# A nanobody against the anti-sigma F factor antagonist

The target was the anti-sigma F factor antagonist from Bacillales Family X. Incertae Sedis.

Target sequence: MFALETEKRDQVLIVRLSGELDHHTAPELRTALDRAIDGDGVRDIVLNLSALSFMDSSGIGVLLGRYKKVQSVGGRLVVCGLGPTVRRIFELAGLLKILTVAASEAEALDALGVA

Starting nanobody: QVKLEESGGGLVQAGRSLRLSCAASEHTSNILITGWFRQAPGKERESVAVIYTFVGSTSYADSVKGRFTISRDNAKKTLYLQMNSLKPEDTAVYYCAALDFRSLGYDSWGQGTQVTVSS

Modelled complex:
Amino acid sequence: MFALETEKRDQVLIVRLSGELDHHTAPELRTALDRAIDGDGVRDIVLNLSALSFMDSSGIGVLLGRYKKVQSVGGRLVVCGLGPTVRRIFELAGLLKILTVAASEAEALDALGVA
Amino acid sequence: QVKLEESGGGLVQAGRSLRLSCAASEHTSNILITGWFRQAPGKERESVAVIYTFVGSTSYADSVKGRFTISRDNAKKTLYLQMNSLKPEDTAVYYCAALDFRSLGYDSWGQGTQVTVSS
Repeated sequence: MFALETEKRDQVLIVRLSGELDHHTAPELRTALDRAIDGDGVRDIVLNLSALSFMDSSGIGVLLGRYKKVQSVGGRLVVCGLGPTVRRIFELAGLLKILTVAASEAEALDALGVA
Repeated sequence: QVKLEESGGGLVQAGRSLRLSCAASEHTSNILITGWFRQAPGKERESVAVIYTFVGSTSYADSVKGRFTISRDNAKKTLYLQMNSLKPEDTAVYYCAALDFRSLGYDSWGQGTQVTVSS
């Protein structure tokens, strides 16, 4: 079952997804990230996908749209915790050419320069 | 039941052009029509062109670079292959293929459209 959990640290939002990110669930992610960027002063996003088992084109679209939105406010989006299935989807969709991927939340936060 | 349907093939003289189209019978986020493949008689199916729509890049077989152009209409979810300066060596059945996000591969194919290029 899809779940979205967040943890805010100053201007960084850590987002943890579980389940499947598809056309049914992608709108929830879009809404949560838009609210954080537009209304809550979030600049950088760490997207932890370690509990995500599947992603389709709808999920990719929301992810890339928010990646571009974060860039537009001068921030960065870092993805972490890719399991084998989601990593393969990233490879086939060409996302590894664009997105910054870290092994863990700790490494993602280090890449962003936060403690 | 998603079916892929290719169209636009035919018999043409060398040096001429054809435009192939591919559409799905219904739209679903579980598949992405993203590639053209071809198979000549007695040969293995080979990749012709792939579009990585999300990242804005394309990949072509060396034999078609500069002559063929892959494109996608995202609103119609239709994949195109513009084939210019056709050669007899391009004669083949052309297939579109979809990335299936569940199987992580190109296991959805159309029935193909024949392209025959006469000298």

The target site combined nonpolar residues in helices (Ile60, Leu64, Ile89, Leu92) and loops (Phe54, Ile98) with charged ones (Glu20, Asp56, Arg88, Lys97). Numbering is sequential along each chain and follows no antibody scheme, and substitutions always refer to the binder. All structures and binding outcomes were computed, and none was checked by experiment.

## Round 1

Ser29 to Thr was paired with Leu104 to Phe. Ser29, in CDR1, had hydrogen-bonded to target Asp56 and Ser57, while Leu104, in CDR3, had rested against target Thr85, Arg88 and Ile89. The prediction read as a probable loss in affinity. No reliable pose emerged to explain it, and the starting design remained the incumbent.

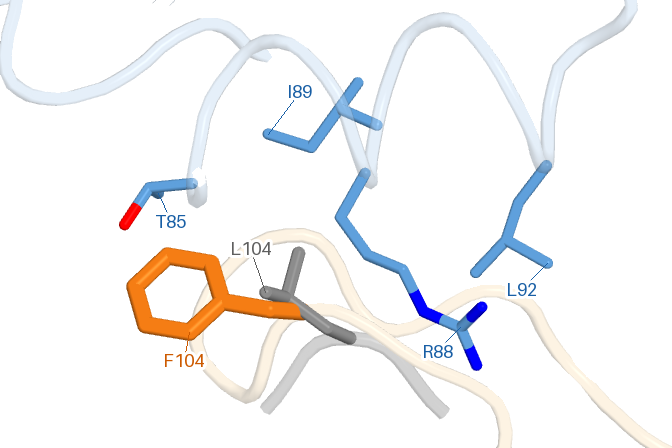
Leu104 to Phe, with the old side chain gray, the new one orange, and target Thr85, Arg88, Ile89 and Leu92 blue. The close-ups each come from a single predicted structure, whose polar contacts are dashed; only those that persist from model to model count as bonds in the text.

## Round 2

Ser29 to Leu changed the same hydrogen-bonding serine, and Arg102 to Ile replaced a CDR3 residue that had formed a salt bridge with target Glu20 and touched target Phe54. Introduced together, they had no appreciable effect on predicted binding and were not kept. Leu29 retained a backbone hydrogen bond to target Ser57, whereas Ile102 found no lasting partner. Neither original side chain appeared indispensable.

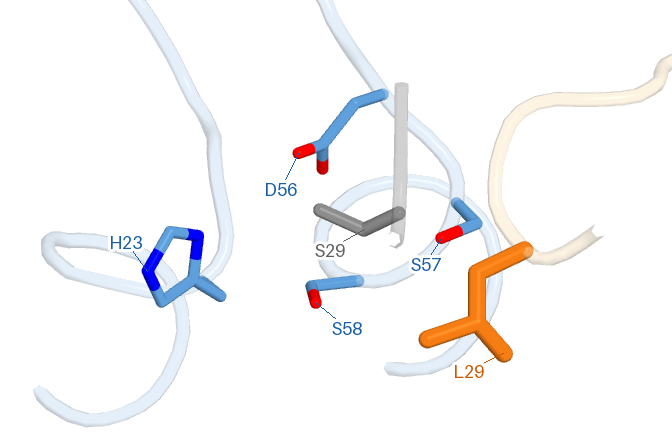
Ser29 to Leu beside target His23, Asp56, Ser57 and Ser58.

## Round 3

Val55 to Pro altered a CDR2 contact with target Gly94 and Ile98, and Arg102 to Lys altered the partner of target Glu20. The net prediction was much poorer binding. The variant could not be placed reliably. Proline may have distorted the loop by restricting its backbone, though its effect was not isolated.

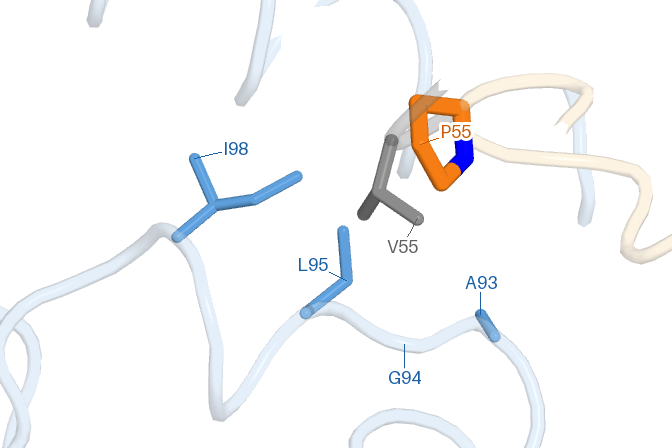
Val55 to Pro near target Gly94, Leu95 and Ile98.

## Round 4

Ser29 to Asn and Leu104 to Ile revisited the hydrogen bonds to target Asp56 and Ser57 and the packing against target Thr85, Arg88 and Ile89. The pair compromised predicted affinity. Both changes were chemically modest, and without a dependable pose the cause stayed unclear.

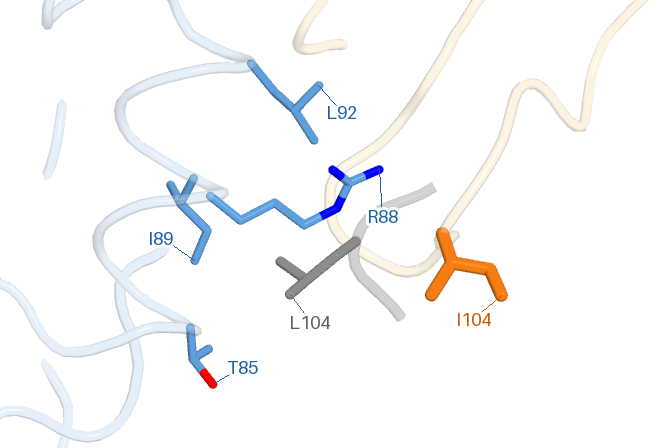
Leu104 to Ile beside target Thr85, Arg88, Ile89 and Leu92.

## Round 5

Arg102 to Lys, at the salt bridge to target Glu20, accompanied Leu104 to Met, against the target helix bearing Arg88 and Ile89. In predicted binding, the variant was inferior to the incumbent. It gave no trustworthy pose, but conserving charge and hydrophobicity was apparently not enough.

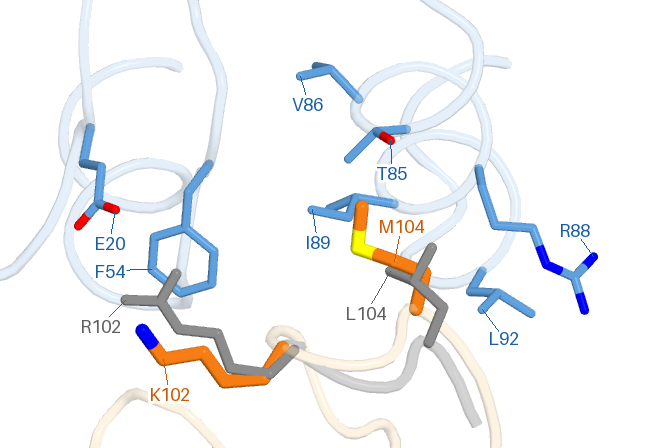
Leu104 to Met and Arg102 to Lys with target Glu20, Phe54, Arg88 and Ile89.

## Round 6

Ser57 to Glu came with Phe101 to Leu. The binder's Ser57, in CDR2, had grazed target Lys97, and Phe101, in CDR3, had spanned target Phe54, Asp56, Ser57, Ile60 and Ile89. Computed affinity turned out much higher, and this variant became the incumbent.

Glu57 lay against target Lys97, a plausible match of opposite charges. Leu101 touched only target Phe54 and Asp56, and binder Leu104 lost contact with target Ile89. The aromatic ring may have crowded the site despite its wider reach, but either substitution could have produced the gain.

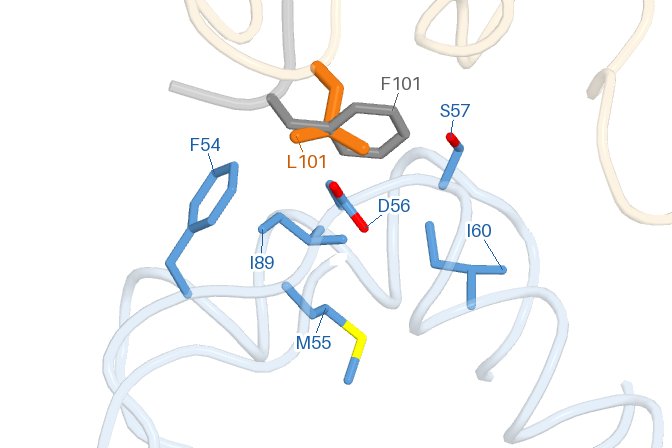
Phe101 to Leu among target Phe54, Asp56, Ser57, Ile60 and Ile89.

## Round 7

Glu57 to His and Leu101 to Lys replaced the residues touching target Lys97 and target Phe54 and Asp56, respectively. The model pointed to a probable loss in affinity. The binder adopted a different pose, with His57 against target Leu92 and Lys101 lacking a stable contact. Removing the acid or placing a charge in a partly nonpolar site may have disfavored the earlier arrangement.

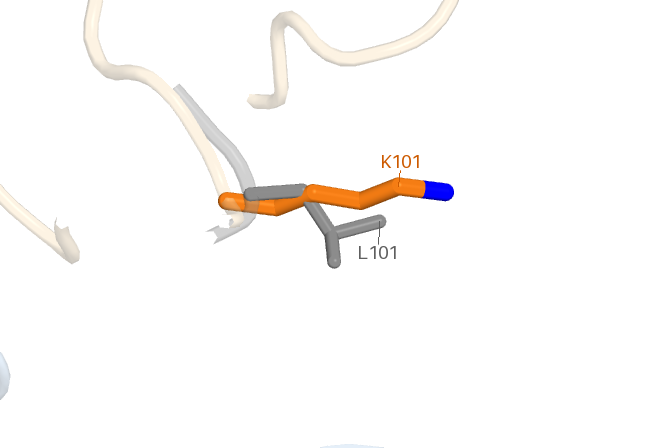
Leu101 to Lys, with the old binder laid onto the new pose and no target residue close enough to draw.

## Round 8

Tyr52 to Gly was combined with Leu99 to Met. Tyr52, in CDR2, had contacted target Leu92, Gly94 and Lys97, and Leu99, in CDR3, had also met that leucine. Once introduced, the pair left modelled binding about the same, and the incumbent stood. Gly52 made no persistent contact, Met99 only brushed target Leu92, and binder Ser29 lost a backbone hydrogen bond to target Ser57. The contacts did not explain why this cost so little.

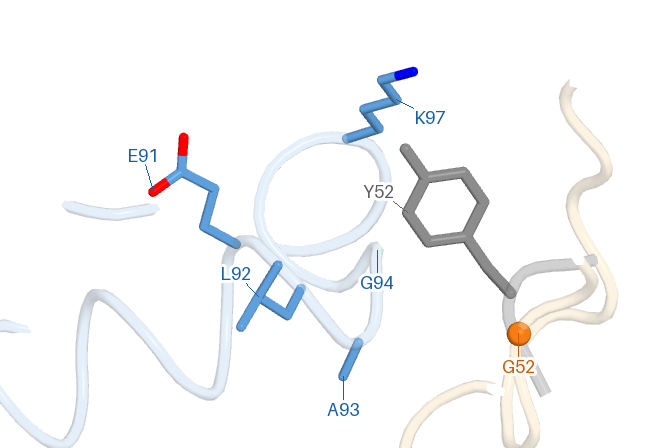
Tyr52 to Gly near target Leu92, Ala93, Gly94 and Lys97.

## Round 9

Ser29 to Phe changed a hydrogen-bond partner of target Ser57, and Leu101 to Gln changed the contact with target Phe54 and Asp56. The upshot was far poorer predicted binding. Phe29 merely skimmed target Ser57, and Gln101 kept only target Asp56. Losing both the hydrogen bonds and the nonpolar contact with target Phe54 offered a likely explanation.

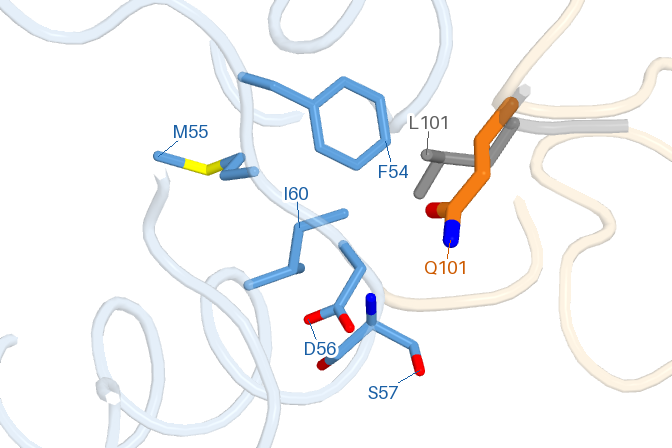
Leu101 to Gln beside target Phe54, Asp56, Ser57 and Ile60.

## Round 10

Phe54 to Val and Leu101 to Ala shrank two side chains. The binder's Phe54, in CDR2, had leaned on target Ser57 and Ile60, and Leu101 on target Phe54 and Asp56. The substitutions boosted predicted affinity, and both were carried forward.

Val54 kept both partners, and Ala101 still reached target Phe54. Binder Leu32 gained contact with target Ile89, while binder Val55 lost target Gly94. Smaller nonpolar side chains may have let the loops settle more comfortably, though their contributions could not be separated.

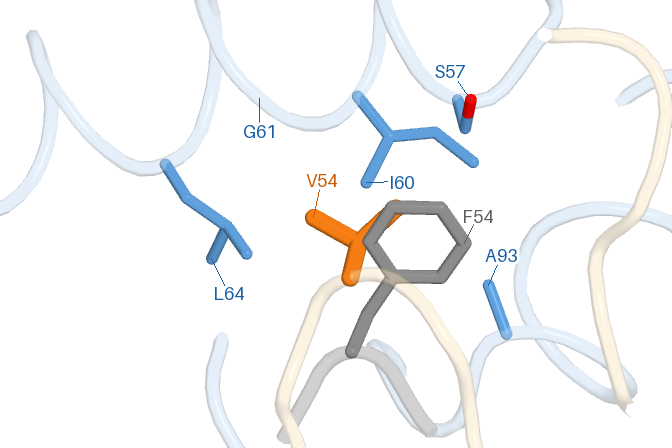
Binder Phe54 to Val facing target Ser57, Ile60, Gly61 and Leu64.

## Round 11

Ser29 to Asp and Leu32 to Phe both fell in CDR1, where the serine had bonded to target Asp56 and Ser57 and the leucine had touched target Ile89. As a binder, the variant was predicted to be far inferior to the incumbent. No credible pose was found, so repulsion from target Asp56 and crowding by the new ring remained conjectures.

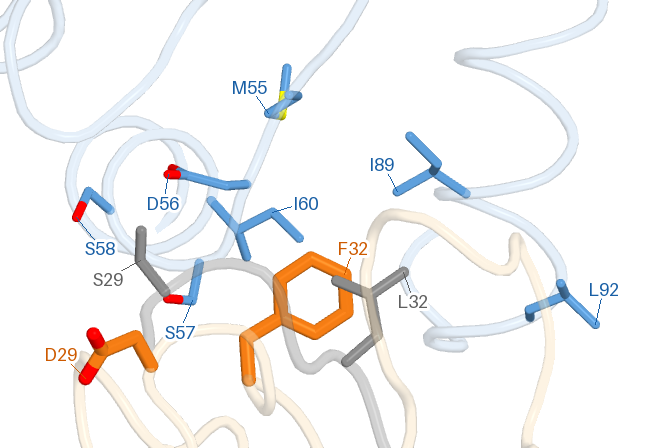
Leu32 to Phe and Ser29 to Asp with target Asp56, Ser57, Ile60 and Ile89.

## Round 12

Val54 to Ile and Val55 to Asp replaced neighbors that had contacted target Ser57 and Ile60, and target Ile98, respectively. Modelled affinity came out much lower. The pose was uncertain, but a carboxylate facing target Ile98 would presumably have shed water with little compensation. A cost from the larger Ile54 could not be excluded.

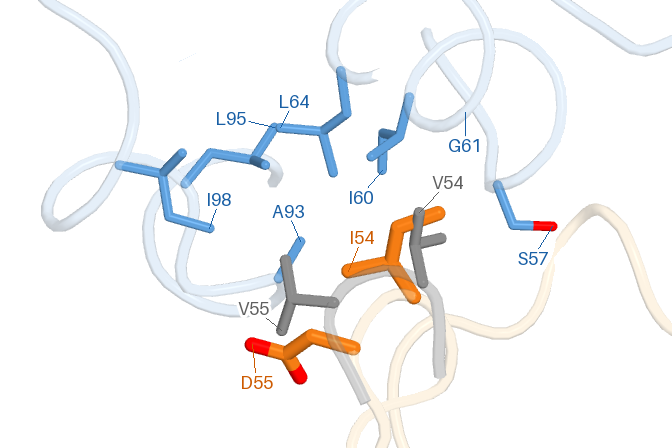
Val54 to Ile and Val55 to Asp near target Ser57, Ile60, Leu64 and Ile98.

## Round 13

Asn30 to His was joined by Leu104 to Tyr. Asn30, in CDR1, had lightly touched target Phe54 and Asp56, and Leu104 had lain against target Arg88 and Leu92. The calculation suggested a large loss in affinity. In a changed pose, His30 had no steady partner and Tyr104 met target Lys68, Lys69 and Ser72. The bulkier, more polar tyrosine may have fitted the leucine's site poorly.

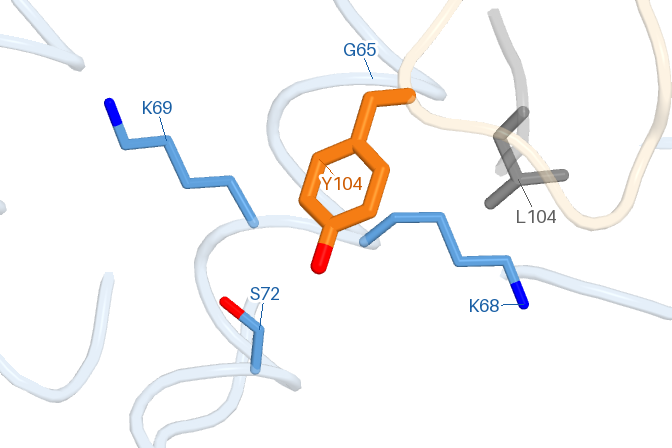
Leu104 to Tyr near target Lys68, Lys69 and Ser72, with the old binder laid onto the new pose.

## Round 14

Ser29 to Asn returned with Leu104 to Trp, affecting the hydrogen bonds to target Asp56 and Ser57 and the contacts with target Arg88 and Leu92. The combination severely compromised expected affinity. No pose was secure enough to interpret. Tryptophan's bulk may have contributed, although designs with isoleucine or methionine there had also fallen short.

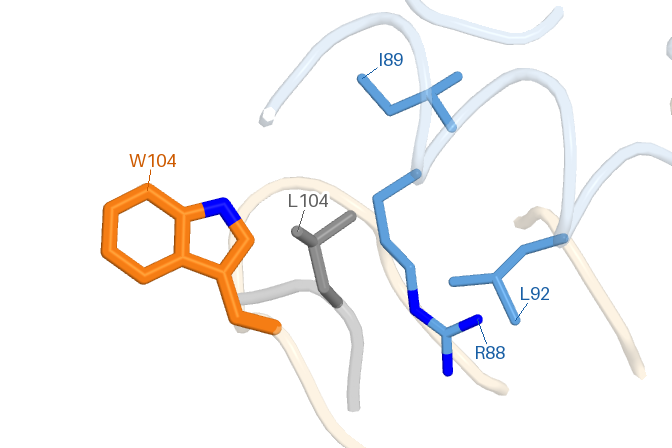
Leu104 to Trp beside target Arg88, Ile89 and Leu92, with the variant laid onto the earlier design's pose.

## Round 15

Val54 to Gln changed the contact with target Ser57 and Ile60, and Val55 to Phe the contact with target Ile98. For binding the target, the model placed this variant far below the incumbent. Gln54 met target Ile60 and Leu64, and Phe55 reached target Leu64, Leu95 and Ile98, but binder Ile33 and Leu104 both lost target Leu92. The enlarged CDR2 may have levered the other loops away from that residue.

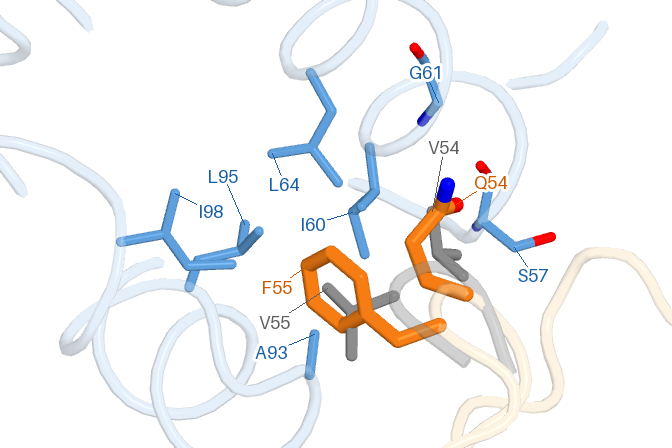
Val55 to Phe and Val54 to Gln among target Ile60, Leu64, Leu95 and Ile98.

## Round 16

Val55 to Ile extended the side chain touching target Ile98, and Asp100 to Asn neutralized a CDR3 residue with no stable target contact. Predicted affinity turned out higher, and both were kept. Ile55 touched target Gly94 as well as Ile98, while Asn100 remained unengaged. The extra carbon plausibly filled a small gap, though removing the charge could have helped indirectly.

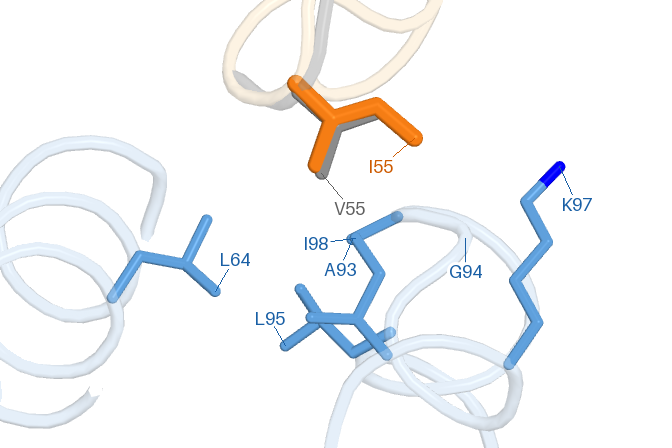
Val55 to Ile beside target Gly94, Leu95, Lys97 and Ile98.

## The final design and what the target favored

The best design came from round 16 and was predicted to bind far better than the start, with a confidently modelled interface. Relative to the start, it carried Phe54 to Val, Val55 to Ile, Ser57 to Glu, Asp100 to Asn and Phe101 to Ala.

Final sequence: QVKLEESGGGLVQAGRSLRLSCAASEHTSNILITGWFRQAPGKERESVAVIYTVIGETSYADSVKGRFTISRDNAKKTLYLQMNSLKPEDTAVYYCAALNARSLGYDSWGQGTQVTVSS

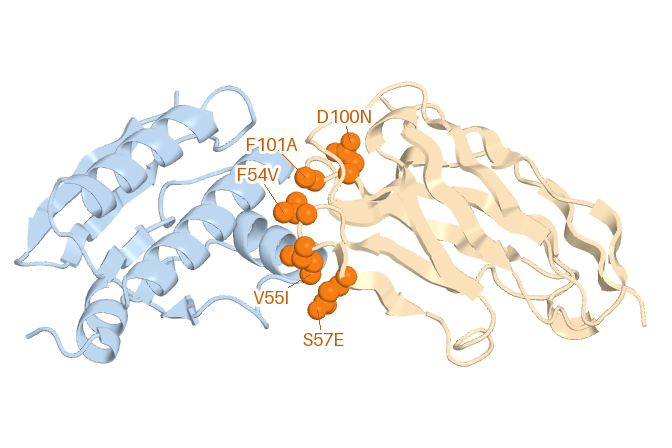
The final complex, with the target pale blue, the binder pale orange and side chains that differ from the start as orange spheres.

The predictions favored a largely aliphatic binding surface. Binder Leu32 met target Ile89, while binder Ile33, Tyr52, Leu99 and Leu104 gathered around target Leu92, although Tyr52 and Leu99 tolerated joint replacement. Compact nonpolar residues did best elsewhere: valine at 54 against target Ser57 and Ile60, isoleucine at 55 against target Gly94 and Ile98, and alanine at 101 against target Phe54.

Polar contacts completed the interface. Binder Ser29 hydrogen-bonded to target Asp56 and Ser57, and binder Glu57 and Arg102 formed salt bridges with target Lys97 and Glu20, respectively. Ser29 and Arg102 could nonetheless give way together to leucine and isoleucine without evident cost.

Because every round changed two residues, each preference remained an inference. Within that limit, the predictions favored keeping leucine at binder position 104 and glutamate at 57, and avoiding proline, aspartate or phenylalanine at 55, long polar side chains at 54 and 101, and an acid facing target Asp56.